# Editing a minibinder against a PilZ domain-containing protein

The target is a PilZ domain-containing protein from Thiotrichales.

Target sequence: MKEMRRTERVVPAQQPSGKLVLSVKGQKFDVKSVRDVSPFGIGVCIEHHVVKDEEVRLNYQTEAGNGQVYGVVAWHAPMKSDDDSSAVSLFRIGICLKPENVESNLNFYRLMVE

Starting minibinder: NIYEVVREVIEILKRWGVPEENIRILPLPPQNKIAVVFEKDGETYAFFGRAEEVLEEIKEVAQ

Folding the sequences together gives this model.
């Protein structure tokens, strides 16, 4: 996958109510928040450092349905905390979703924004 | 309507040299949005958004 054109990304008015888990290198991390989402990319915050170009999987479980998507870490950055008492560092992560799975990606998107 | 946009996108991409079998378009009619994925010259392109806006972006790319 060499290049993707810009897509409309939705900033959720409310955080998705389902359980969103990121898997990388066989380890699972709860997603703390979703910054934005489209069928081709998702911005999330987790309490763990990841490396650019790592392959990841996202699983989203809700009462309305479940969705699973695959992607690659496109960028990451430390996140400033408003609470200095926090013992855990947060990281913003941009994930590029694999476009060959567009049907699954669109289903995942619908579950998150509907 | 959204399906007229889909037809126009396909015609633009075909004129630009994208084989029809390399074009995938998924409409999301209640939201008037489409997802478009195609491959040209070894590069994968992906667009998502309001149907008319995706059409305009594809016109710009396919110049």
């Amino acid at each position: 996958m060499k290049e993707m054109r810009r897509t409309e990304r939705v900033v959720p008015a409310q955080q998705p109510s389902g359980k969103l888990v990121l898997s990388v290198k066989g380890q699972k991390f709860d997603v703390k928040s979703v910054r934005d989402v489209s069928p081709f990319g998702i911005g999330v915050c987790i309490e763990h450092h990841v490396v650019k170009d790592e392959e990841v999987r996202l699983n989203y479980q809700t009462e309305a349905g479940n969705g699973q998507v695959y992607g690659v870490v496109a960028w990451h950055a430390p996140m400033k905390s408003d609470d200095d008492s926090s013992a855990v560092s947060l990281f913003r992560i941009g994930i590029c979703l694999k476009p060959e799975n567009v049907e699954s990606n669109l289903n995942f998107y619908r579950l998150m924004v509907e | 309507n959204i399906y007229e946009v889909v037809r126009e996108v396909i015609e633009i991409l075909k004129r630009w040299g994208v084989p029809e079998e390399n074009i995938r378009i998924l409409p999301l009619p209640p939201q008037n949005k489409i997802a478009v994925v195609f491959e040209k010259d070894g590069e994968t392109y992906a667009f998502f958004g309001r149907a008319e806006e995706v059409l305009e972006e594809i016109k710009e790319v396919a110049q």

All structures and binding outcomes here are computed predictions, and none comes from an experiment.

## Round 1: G49D

G49D, in the binder's second strand, underperforms the parent (the best design so far) by a wide margin in silico. G49 only grazes target E8, and with aspartate the complex cannot be modelled with confidence. The new carboxylate may repel E8, or the site may lack room for a side chain.

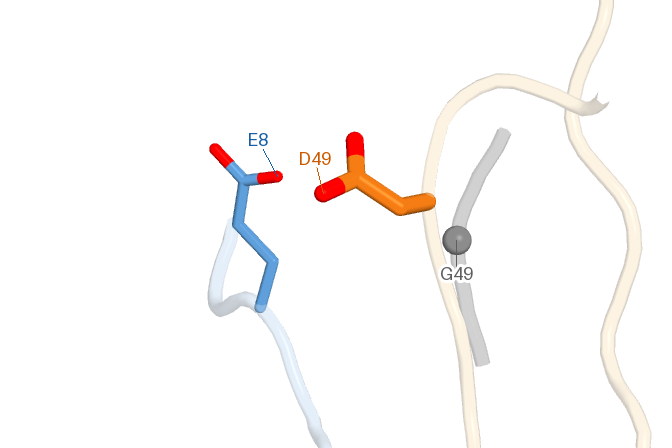
G49D near target E8, with the old residue in gray, the new one in orange and target residues in blue. Throughout, dashed lines are the polar contacts of just the one model drawn; a bond that most other predictions lack is treated as absent in the text.

## Round 2: Y45N

Y45N also underperforms badly in silico. Y45, on the second strand, lies against target R5, while the variant has no reliable docked structure. Short, polar asparagine probably offers too little packing surface and is less suited to a strand.

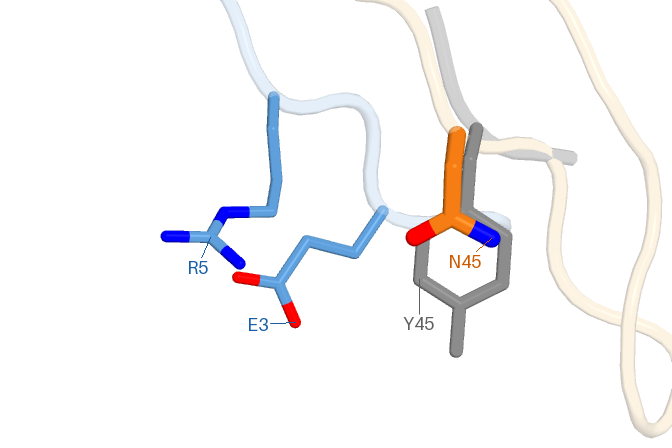
Y45N with target E3 and R5.

## Round 3: K33R

With K33R, the design heavily underperforms in silico. K33, on the first strand, forms a salt bridge with target E8. Arginine keeps the charge, yet its predicted complex is uncertain, so the broader guanidinium group may fit poorly where lysine's compact amine sits.

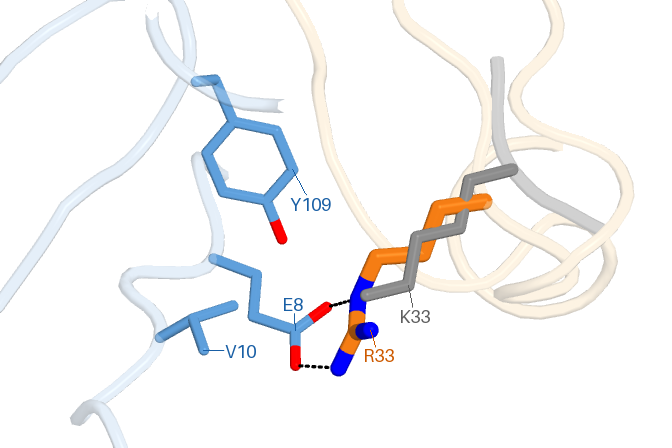
K33R with target E8, V10 and Y109.

## Round 4: A46D

A46D falls far behind the parent in silico. A46 points from the second strand toward target M4 and F40, and no dependable binding mode emerges with aspartate. Shielding a charge from water among these nonpolar side chains is likely to be costly.

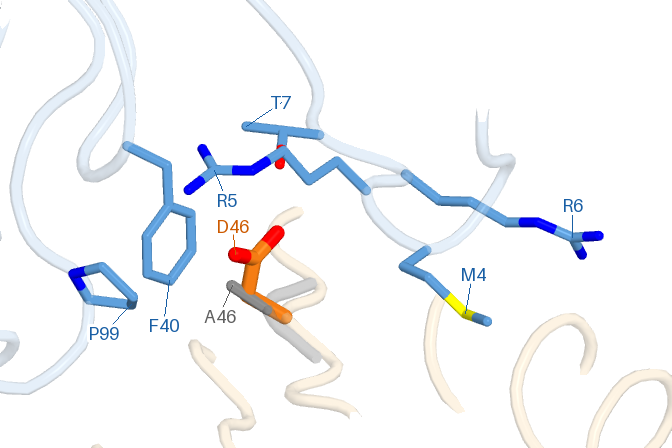
A46D with target M4, R5, R6, T7, F40 and P99.

## Round 5: Y45F, F47H and F48L

Together, Y45F, F47H and F48L underperform severely in silico, leaving the binder's placement unresolved. In the parent, Y45 and F47 rest on target R5. F48 contacts target T7, P39, F40 and Y109, and its backbone hydrogen-bonds to that of E8. Reshaping this much of the second strand could disrupt its packing, but no single edit can be blamed.

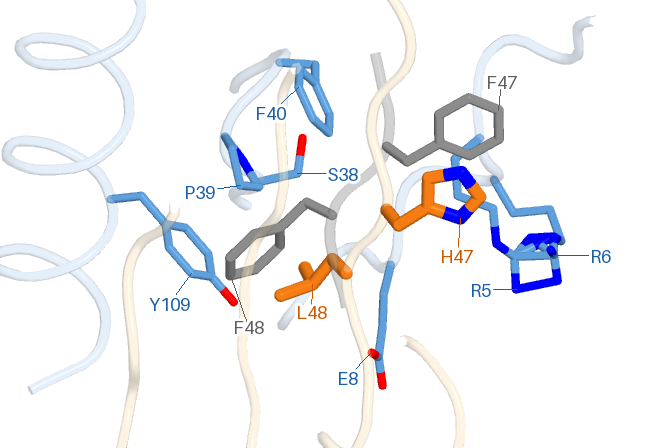
F48L and F47H with target R5, R6, E8, P39, F40 and Y109.

## Round 6: T44H

T44H underperforms sharply in silico. T44, early in the second strand, sits against target P99, and the histidine variant cannot be docked convincingly. Threonine is compact and its branched side chain favors strands, so an imidazole ring may sacrifice both fit and backbone preference.

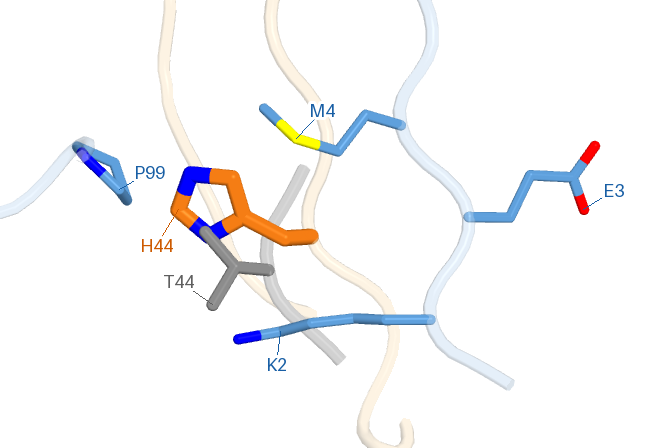
T44H with target K2, E3, M4 and P99.

## Round 7: F48Y

The F48Y variant underperforms by a large margin in silico and has no trustworthy modelled complex. Tyrosine adds only a hydroxyl to the ring that nestles among target T7, P39, F40 and Y109. That largely nonpolar patch may provide neither room nor a hydrogen-bond partner for it. The starting design remains the parent.

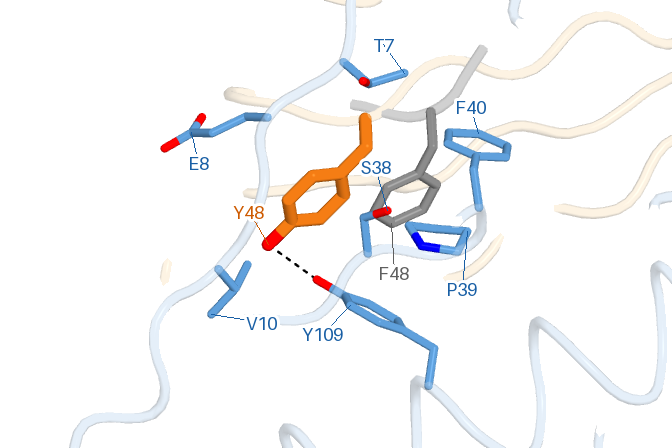
F48Y with target T7, E8, P39, F40 and Y109.

## Round 8: V9T

V9T outperforms the parent in silico and is carried forward. Position 9 lies in the binder's first helix, and neither residue makes lasting contact with the target.

The changes appear elsewhere. Binder Y45 now packs against target M4, and A46 gains a backbone hydrogen bond to M4. Binder F47 moves from target R5 to R6, while V61 loses its contact with R5. Better pairing between the backbones may account for the gain, though how threonine brings it about is unclear.

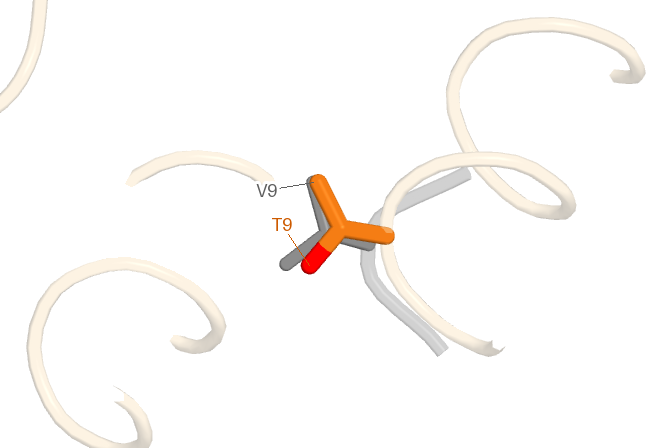
V9T, with no target residue close enough to be drawn.

## Round 9: I10R

Added to V9T, I10R outperforms in silico and gives the new parent. This neighboring helix position stays clear of the target with either side chain. Arginine suits helices and could affect the binder's fold or overall charge, but the contacts do not explain the improvement.

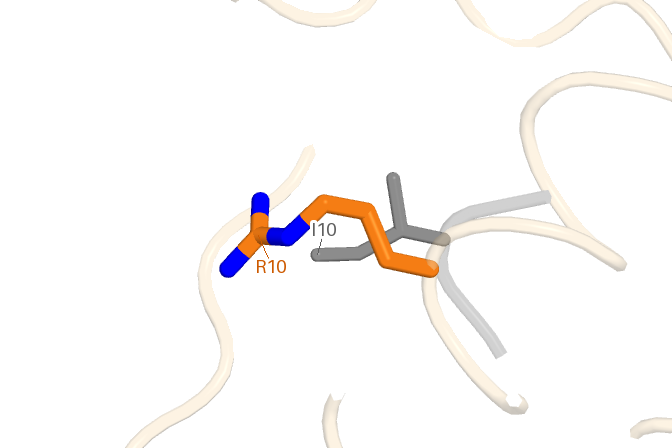
I10R, with no target residue near enough to show.

## Round 10: A46Y

A46Y performs about the same as the parent in silico and is not kept. A46 touches target F40 and makes a backbone hydrogen bond to R6. Tyrosine retains both, packs against target R5, T7 and P99, and hydrogen-bonds to R5 and the M4 backbone. Binder E57 also gains a salt bridge with target R6.

The site evidently has room for a large neutral side chain, but extra contacts do not guarantee stronger predicted binding.

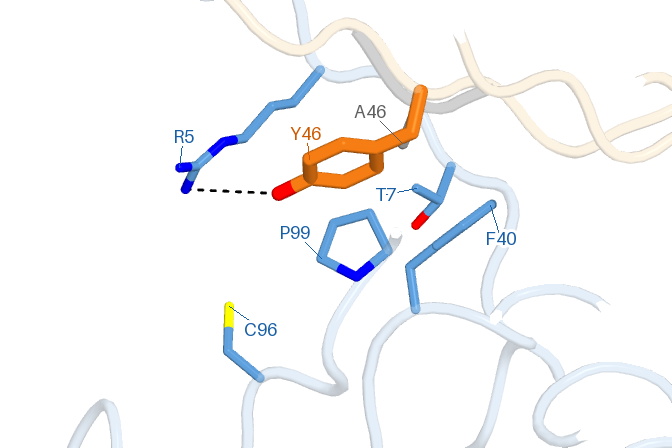
A46Y with target R5, T7, F40, C96 and P99.

## Round 11: V37R

In silico, V37R underperforms drastically. V37, on the first strand, fits against target F40, P99 and V102, whereas the arginine variant finds no credible docking position. A long, charged side chain is probably a poor match for this hydrophobic cluster.

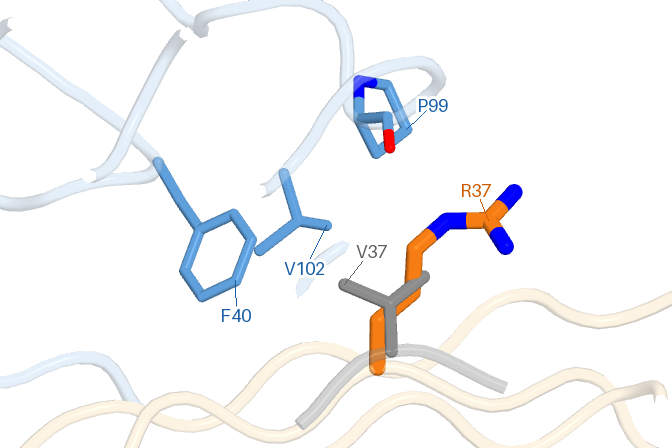
V37R with target F40, P99 and V102.

## Round 12: L26W, V37F and R50Y

The combination of L26W, V37F and R50Y greatly underperforms in silico, with no well-defined complex. In the parent, loop residue L26 lies on target V102, E103 and L106, V37 also touches V102, and second-strand R50 just brushes target E8. Bulky rings at 26 and 37 could crowd the area around V102, although the effects of these edits cannot be separated.

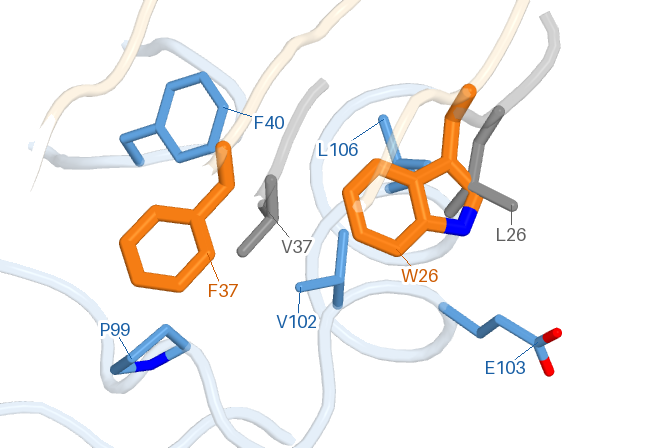
L26W and V37F with target F40, P99, V102, E103 and L106.

## Round 13: E57D

E57D runs level with the parent in silico, so E57 stays. In the binder's second helix, both glutamate and aspartate lie against target R6, suggesting that either length of acid suits this basic neighbor. A salt bridge appears between binder R24 and target E103, with no net benefit.

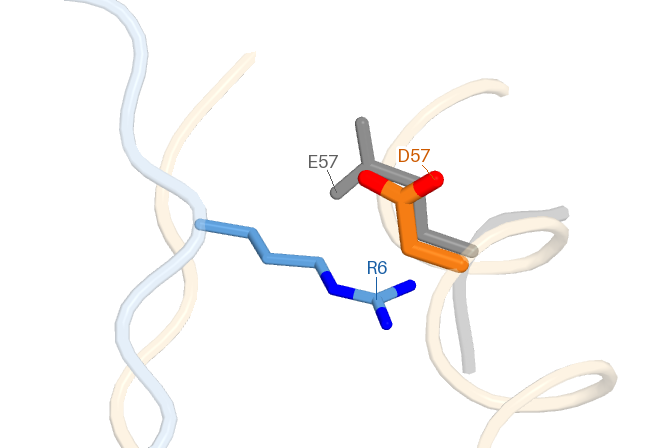
E57D with target R6.

## Round 14: Y45M

Y45M roughly matches the parent in silico and is set aside. Y45 packs against target M4, while methionine only skims target E3, so neither the ring nor that contact seems essential. Methionine may preserve nonpolar bulk that asparagine lacked, though Y45N was tried on an earlier parent.

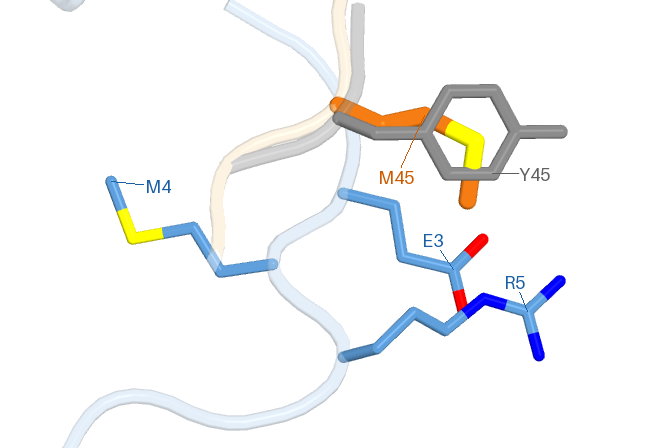
Y45M with target E3, M4 and R5.

## Round 15: A46K

A46K underperforms in silico and is dropped. Lysine keeps the contact with target F40 and reaches P99, but the backbone hydrogen bond to target R6 disappears. Binder V37 also loses touch with P99, while the salt bridge from binder R24 to target E103 appears again. Since aspartate also fared poorly and tyrosine was tolerated, charge seems more troublesome here than size.

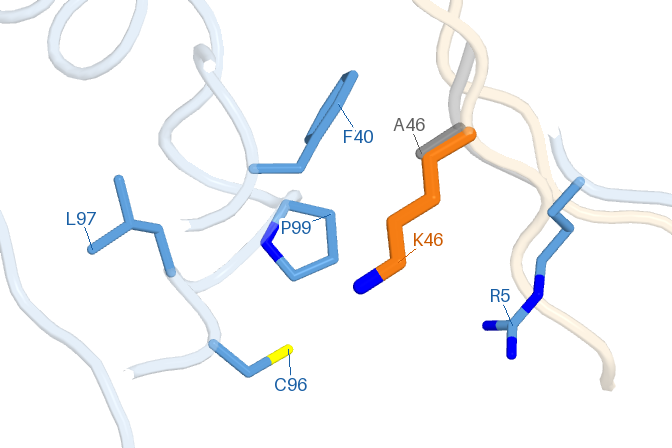
A46K with target R5, F40, C96, L97 and P99.

## Round 16: L26P, P30K and Q31H

The loop edits L26P, P30K and Q31H jointly outperform the parent in silico and are retained. P26 covers target V102, E103 and L106 just as leucine did. P30 had no persistent target contact, and K30 lightly touches E114. Q31 only grazed target Y109, V113 and E114, whereas H31 packs against E114 and hydrogen-bonds to it.

Binder L28 and F48 both gain contact with target L106, and binder R24 forms its salt bridge with E103. Moving the proline may seat the loop better on the target helix, but no edit can be credited alone.

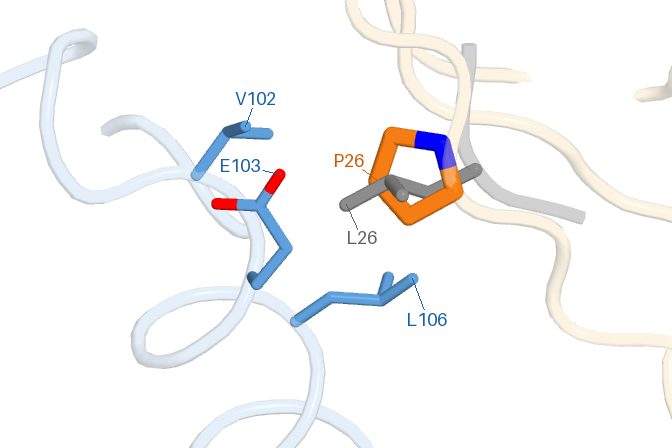
L26P with target V102, E103 and L106.

## The final design

The best design carries V9T, I10R, L26P, P30K and Q31H. It far outperforms the starting design in silico, and its interface is predicted with confidence.

Final sequence: NIYEVVRETREILKRWGVPEENIRIPPLPKHNKIAVVFEKDGETYAFFGRAEEVLEEIKEVAQ

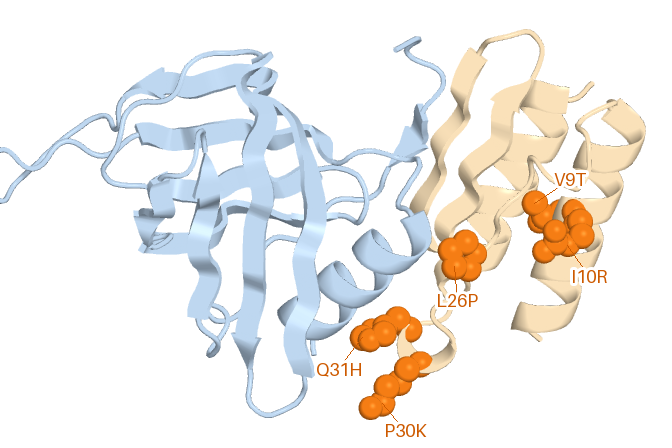
The final complex, with the target in pale blue, the binder in pale orange and side chains that differ from the start as orange spheres.

## What this target wants from a binder

The predictions favor a strand that pairs with the target's N-terminal segment, with the backbones of binder A46 and F48 hydrogen-bonding to target M4, R6 and E8. Beside it, binder A35, V37, A46 and F48 form a hydrophobic cover over target F40. Phenylalanine is preferred at 48, compact valine at 37 and threonine at 44, next to target P99. Position 46 accepts alanine or tyrosine, and 45 accepts tyrosine or methionine.

Along the target helix, the best model places nonpolar binder P26 and L28 around target L106, flanked by polar links from binder R24 to target E103 and from H31 to E114. Lysine is favored at 33 to pair with target E8, and either acid serves at 57, beside target R6.

The predictions argue against charge at binder positions 37 and 46, aspartate at 49, asparagine at 45, histidine at 44, and even the conservative edits K33R and F48Y. They also reward looking beyond the interface, since V9T and I10R each improve predicted binding without steadily touching the target.